Side-chain replacements in a nanobody against a DUF3151 protein

The target is a DUF3151 domain-containing protein from Actinomycetota.

Target sequence: MSDEALVDALSQAVISGRRDAVAAVVADWPRHLAGWACLGDLGRDPMESYAAYRVGYHRGLDRLRQSGWRGSGYVRWQHPTNRGFLRSLAGLARIADLIGEQDEAERCELFLHQLDPGWSHTLLEEST

Starting nanobody, numbered sequentially along the chain: DVQLVESGGGLVQAGGSLRLSCAASGFTVGNSFTYWGRQAPGKGREWVSGILPKEGTTAYASSVKGRFTISRDNAKNTLYLQMNNLKPEDTALYYCVKKGYVRSSGNFFTKVIDYWGQGTQVTVSS

A model of the two together, with the target as the first chain:
């Protein structure tokens, strides 16, 4: 029920196209990784997007470690619960490139492929 | 102008070895994130191994770690994949990829574009 309410609230906020609506949902569910990814997609400038993606990424790493992940094993896009994390990491790669952090951008891309060998940025286009 | 031409594939028995080459032009291999991918019949594309520009940190898919080694020769502008202890499940079309980033004039988000080679077939018989 609360998970359904979260998914519905985030979906409605995203459909509205309003960043403040997405931010309100994220404020209510700050551990929801997809919410941070959505907030990053709607950043008003590159640094706002970067900060949001960074939160989604770090909370995603915390969740993986709490579930026993030790830096190996796959985190595949085909499992919807992984998508908030993967979207956040992909967003970091794009913003890192934009602001000239090429080493960070490339590390993020390498990590995406380690997590999901089938990874492609075209997966993001399918979800938009 | 970016071109990637793979070679070195072939038929090999399980346990055997092959070395794949990817001759690059239109960019400097050592300055770009490049990787090997593969596609088995009826399957999606799978990342195999990548190498970061400059310092050259390498990484491998779990399925090939310990058996495959990625390397590059900047003087020849060529990426390599040494494949040892080959298994039938390694049978695939192997291709090299260069990551690229393209900016839109209309927003600040970059689009990630992959440049692909044609691939070289590796077939591992049991």
């Amino acid at each position: 029920m609360s998970d359904e309410a979260l998914v519905d609230a985030l979906s409605q906020a995203v459909i509205s196209g309003r960043r403040d609506a997405v931010a309100a949902v994220v404020a209510d569910w700050p551990r929801h990784l997809a919410g941070w990814a959505c907030l990053g997609d709607l950043g008003r400038d590159p640094m706002e997007s970067y900060a949001a993606y960074r939160v989604g990424y770090h909370r995603g790493l915390d969740r993986l470690r709490q579930s026993g992940w030790r830096g190996s094993g796959y985190v595949r896009w085909q499992h919807p619960t992984n998508r908030g994390f993967l979207r956040s990491l992909a967003g970091l790669a794009r913003i890192a490139d934009l602001i000239g952090e090429q080493d960070e951008a490339e590390r993020c891309e390498l990590f995406l492929h380690q997590l999901d060998p089938g990874w492609s940025h075209t997966l993001l286009e399918e979800s938009t | 102008d970016v071109q990637l031409v793979e070679s070195g594939g072939g038929l090999v028995q399980a346990g055997g070895s092959l070395r794949l080459s990817c001759a690059a032009s239109g960019f400097t291999v050592g300055n770009s994130f490049t990787y090997w991918g593969r596609q088995a019949p009826g399957k999606g594309r799978e990342w195999v191994s990548g190498i970061l520009p400059k310092e050259g940190t390498t990484a491998y898919a779990s399925s090939v770690k310990g058996r495959f080694t990625i390397s590059r020769d900047n003087a020849k502008n060529t990426l390599y994949l040494q494949m040892n202890n080959l298994k039938p499940e390694d049978t695939a079309l192997y291709y090299c990829v260069k990551k690229g980033y393209v900016r839109s004039s209309g927003n600040f988000f970059t689009k990630v574009i992959d440049y692909w080679g044609q691939g070289t077939q590796v077939t591992v018989s049991s």

All structures and binding outcomes here are computer predictions, not measurements.

What happens if we change the binder's E to D at position 55, in CDR2? Predicted affinity rises, and this variant becomes the current lead. Neither side chain keeps a stable contact with the target. Aspartate holds the same negative charge on a shorter arm, but the contacts do not explain the gain.

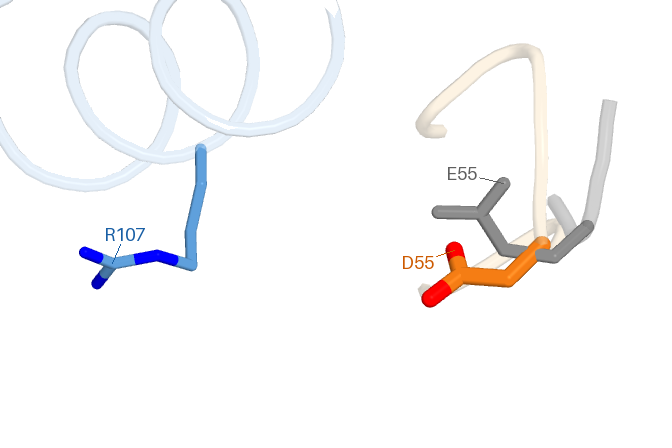
E to D at position 55, with the old side chain in gray, the new one in orange and target R107 in blue. Only one of the repeated predictions is pictured each time, with dashes for its possible hydrogen bonds; the text follows the consensus of the predictions, so the two can differ.

What about N to K at position 31 together with Y to Q at position 35, both in CDR1? The predicted effect is neutral, and the lead stands. N31 only grazes target E106, and lysine finds no lasting partner. Glutamine gives up most of the packing of Y35 against target H113, while binder F33 gains contact with target E106, so small losses and gains may cancel.

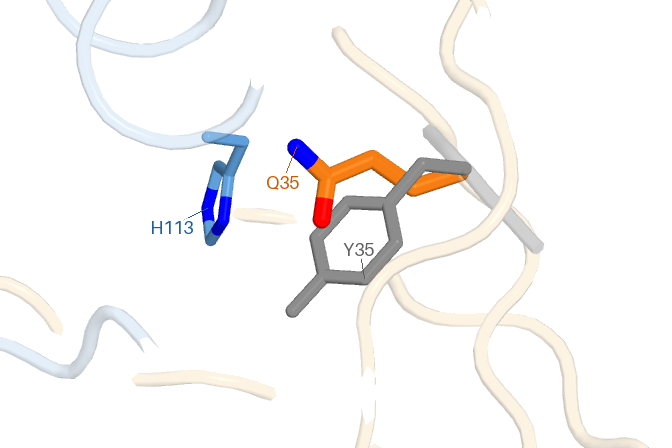
Y to Q at position 35, beside target H113.

Does N to D at position 31, on its own, make a difference? Predicted affinity is essentially unchanged, so asparagine stays. Both residues merely brush target E106, which suggests that this spot is too peripheral for an added negative charge to matter much.

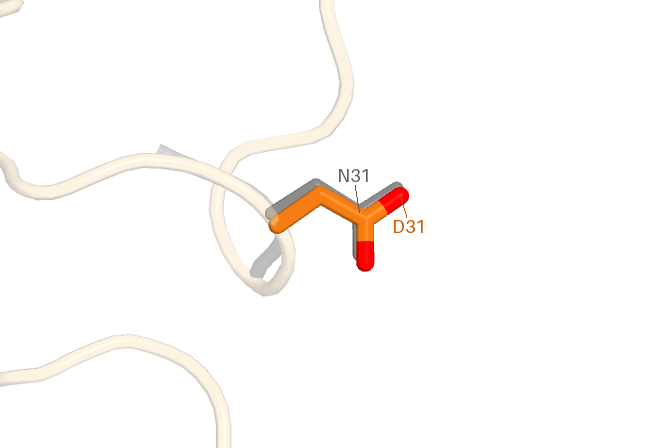
N to D at position 31, with no target residue near enough to draw.

Suppose we combine K to G at position 54, in CDR2, with S to P at position 105, in CDR3: what follows? Predicted affinity falls sharply, and neither is kept. Glycine loses a faint contact with target D103, and position 105 has no regular partner before or after. The contacts explain little, but glycine loosens a backbone and proline restricts it, so either might alter a loop's shape.

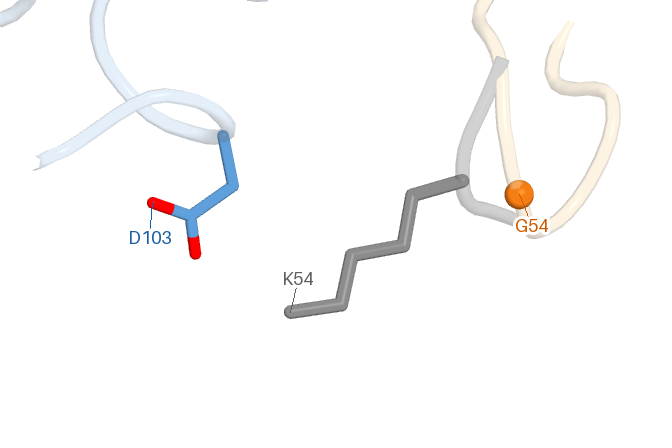
K to G at position 54, near target D103.

How does F to G at position 108, in CDR3, fare? It is disfavored by the calculation and set aside. The phenylalanine ring lies against target D45, P46, I95 and L98, whereas glycine scarcely reaches L98. Removing the side chain probably leaves a largely hydrophobic patch uncovered.

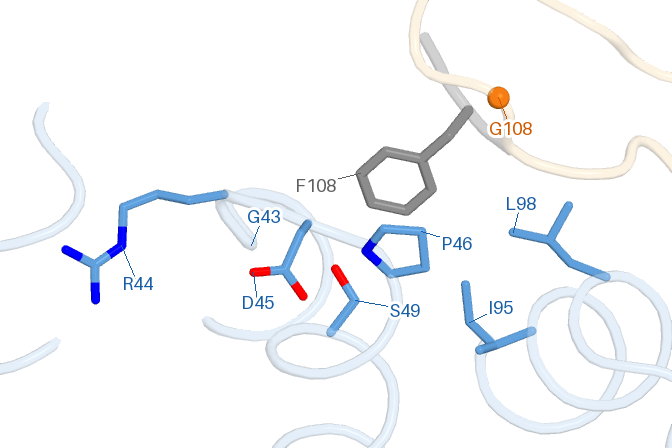
F to G at position 108, with target D45, P46, I95 and L98.

What do you expect from G to A at position 100 plus T to S at position 110, both in CDR3? The predicted effect is positive, and both enter the current lead. Position 100 makes no sustained target contact either way. Serine keeps threonine's backbone hydrogen bond with target R94 and adds a hydrogen bond to target D97. That bond may help, and alanine may steady the loop, but we cannot divide the credit.

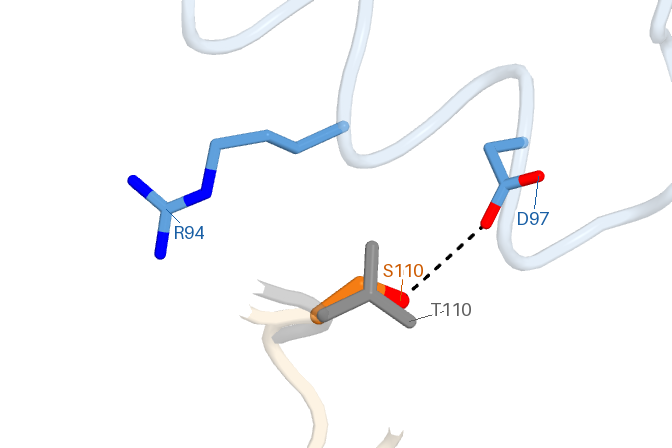
T to S at position 110, beside target R94 and D97.

And if we return to CDR3 with F to P at position 108? Predicted affinity falls, so phenylalanine remains. In the current lead its ring covers target D45, P46, S49, I95 and L98; proline just skims L98. Elsewhere, binder R103 gains a hydrogen bond to the backbone of target D97, and binder Y101 loses its packing on target R94. Proline is nonpolar but, like glycine, seems too small to span the patch.

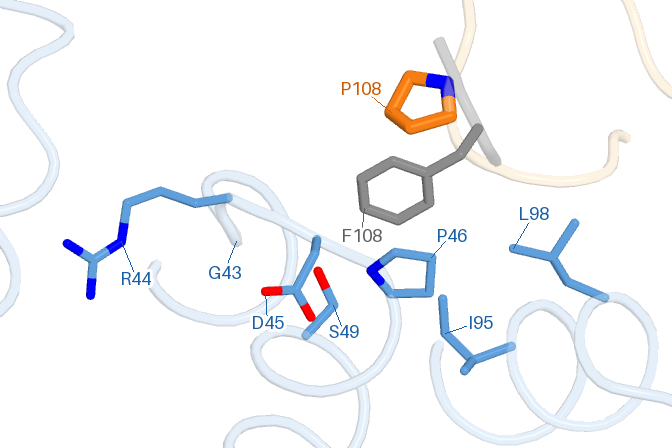
F to P at position 108, with target D45, P46, S49, I95 and L98.

What does Y to F at position 101, in CDR3, do? The calculation favors it, and it joins the lead. Tyrosine rests against target R94, D97 and E109 and hydrogen bonds to E109. Phenylalanine gives up that bond and the R94 contact, keeps its packing on D97 and E109, and reaches target A93 and A105. Without the hydroxyl, the ring may settle better against these small nonpolar residues. Binder S110 also gains packing on D97, while binder S62 trades a hydrogen bond to target Y74 for packing.

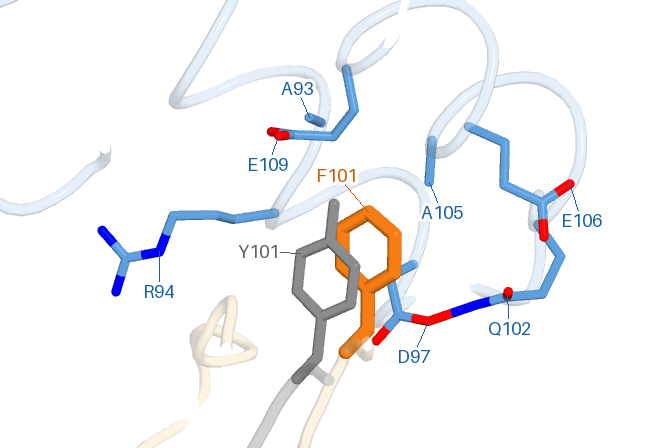
Y to F at position 101, among target A93, R94, D97, A105 and E109.

Where does Y to R at position 35, in CDR1, with F to N at position 108, in CDR3, take us? The predicted effect is strongly negative, and the pair is dropped. In the lead, Y35 leans on target H113, and F108 on target P46 and L98. The variant cannot be placed reliably on the target, so its new contacts are unknown. Trading two aromatic rings for polar groups plausibly removes support at two separate places.

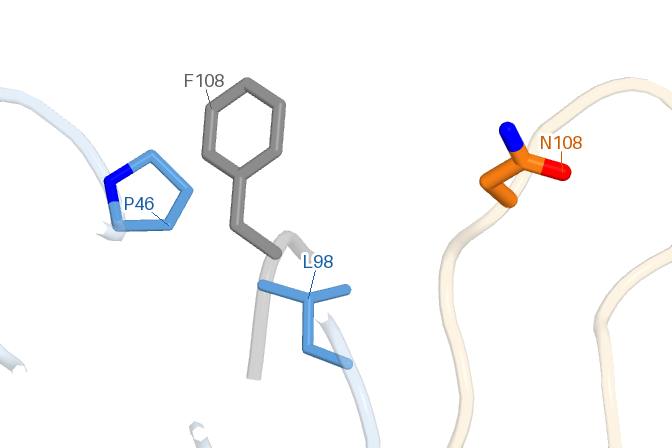
F to N at position 108, overlaid on the current lead's pose, with target P46 and L98.

How about Y to W at position 35 alone? Predicted affinity holds about level, and tyrosine is retained. Tryptophan lies against target H113 just as tyrosine does. Nearby, binder F33 gains packing on H113 while binder K99 loses it; farther off, binder F108 picks up target S49, and binder S62 returns to hydrogen bonding with target Y74. The larger ring seems to redistribute contacts without net benefit.

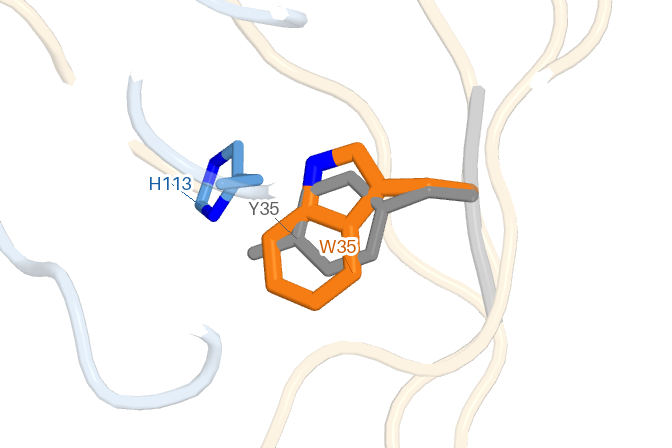
Y to W at position 35, beside target H113.

What comes of R to L at position 103 and F to I at position 109, both in CDR3? The calculation strongly disfavors this variant, and the lead is unchanged. Arginine forms a salt bridge with target D97, packs against target L98 and hydrogen bonds to its backbone; leucine manages only a glancing contact with L98. Isoleucine keeps the contacts of F109 with target R94 and I95 but loses target S49 and Y53. Binder S110 also stops packing on D97. Lost charge and reduced coverage could each contribute.

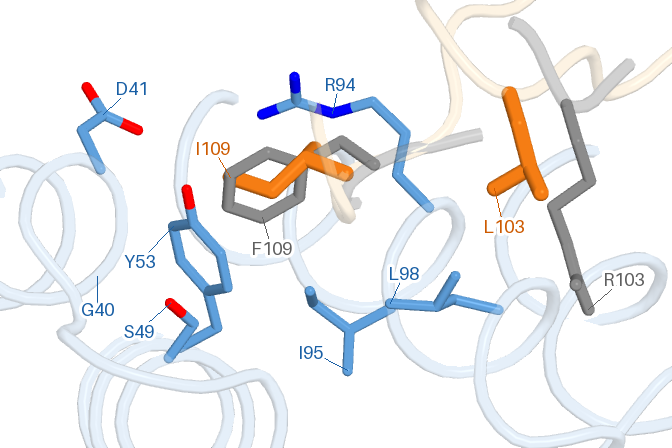
F to I at position 109 and R to L at position 103, with target S49, Y53, R94, I95 and L98.

What if CDR3 instead takes F to Y at position 101 and F to K at position 109? Predicted affinity falls steeply, and both phenylalanines stay. Tyrosine resumes its earlier, less favored contacts, including the hydrogen bond to target E109. Lysine hydrogen bonds to the backbone of target D41 but abandons the packing on target S49, Y53, R94 and I95. Binder S110 loses its hydrogen bonds to R94 and D97, and binder W47 its contact with target L110. A charge at position 109 may unsettle this stretch of loop, though its share of the loss is not isolated.

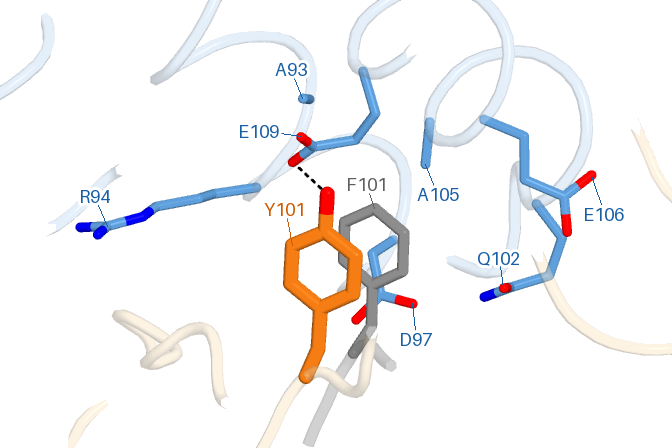
F to Y at position 101, among target A93, R94, D97, A105 and E109.

How would you judge T to I at position 57, in CDR2, paired with R to L at position 103, in CDR3? The predicted effect is negative and large, so neither is adopted. Position 57 loses only a marginal contact with target L110, while leucine again forfeits the salt bridge to target D97 and most contact with target L98. Appearing in two heavily disfavored variants makes leucine the likelier cause, although it has company both times.

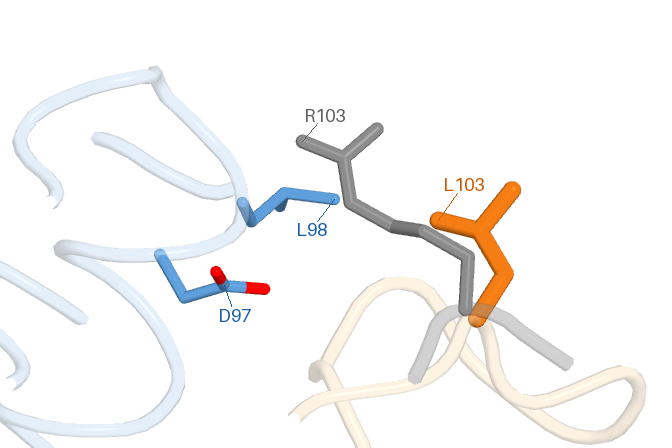
R to L at position 103, near target D97 and L98.

What is the result of F to Y at position 33, in CDR1, with R to K at position 103, in CDR3? Predicted affinity rises, and both pass into the current lead. Tyrosine keeps the packing of F33 on target E109 and L110, extends it to target E106 and H113, and hydrogen bonds to H113. Binder K99 loses its own bond to that histidine, and binder W47 loses target L110. Lysine at position 103 holds none of arginine's contacts, so the D97 salt bridge appears dispensable here. Unlike leucine, it may still offer useful positive charge near an acidic surface, or tyrosine's gains may simply outweigh a loss.

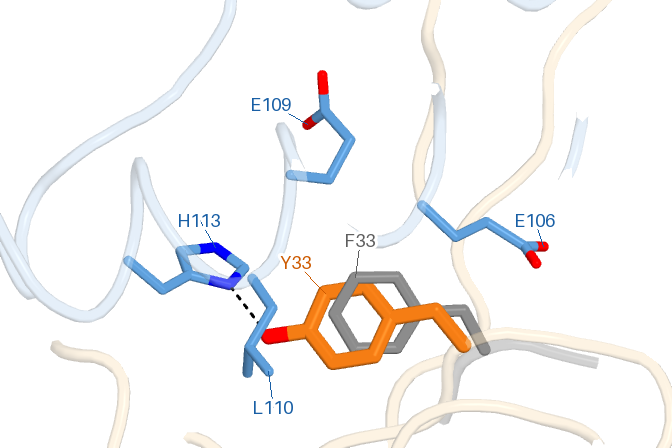
F to Y at position 33, with target E106, E109, L110 and H113.

What does K to G at position 54, in CDR2, do by itself? The calculation shows no clear preference, and lysine stays. The faint contact with target D103 disappears, as does that of binder F108 with target S49. This points to proline at position 105 as the likely trouble in the earlier pair, although the lead has changed since then.

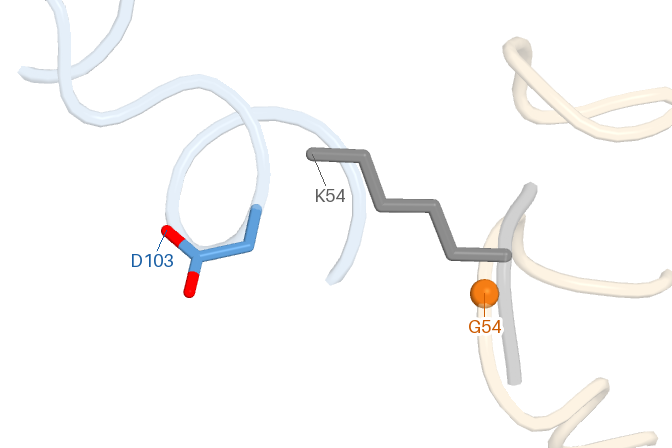
K to G at position 54, shown with target D103.

The best design overall carries F to Y at position 33, E to D at 55, G to A at 100, Y to F at 101, R to K at 103 and T to S at 110. Its predicted affinity is far above that of the start, and its interface is modelled with confidence.

Final sequence: DVQLVESGGGLVQAGGSLRLSCAASGFTVGNSYTYWGRQAPGKGREWVSGILPKDGTTAYASSVKGRFTISRDNAKNTLYLQMNNLKPEDTALYYCVKKAFVKSSGNFFSKVIDYWGQGTQVTVSS

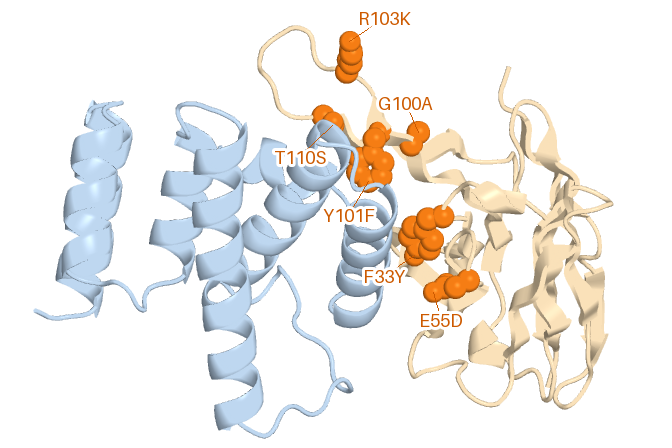
The whole final complex, with the target in pale blue, the binder in pale orange and side chains that differ from the start as orange spheres.

So what does this target want from a binder? The predictions favor aromatic rings in CDR3: F101 against target A93, D97, A105 and E109; F108 over target P46, I95 and L98; and F109 against target S49, Y53, R94 and I95. They also favor designs with hydroxyl groups that find partners, binder S110 with target D97 and binder Y33 with target H113, though each arrives with a second replacement. Aspartate is preferred to glutamate at position 55, for reasons the contacts leave open.

The rest of the modelled interface includes a ring at binder position 35 on target H113, where tyrosine and tryptophan serve about equally, and a salt bridge from binder K99 to target E109. Binder W47, L52, P53 and A59 line the target from E106 to P117, and binder S62 bonds to target Y74; like K99, these are never varied, so their preferences are untested.

The predictions argue against shrinking F108. More tentatively, because the evidence comes from paired replacements, they argue against giving up the ring at position 109, placing leucine instead of a positive residue at 103, putting proline at 105, or combining arginine at 35 with asparagine at 108.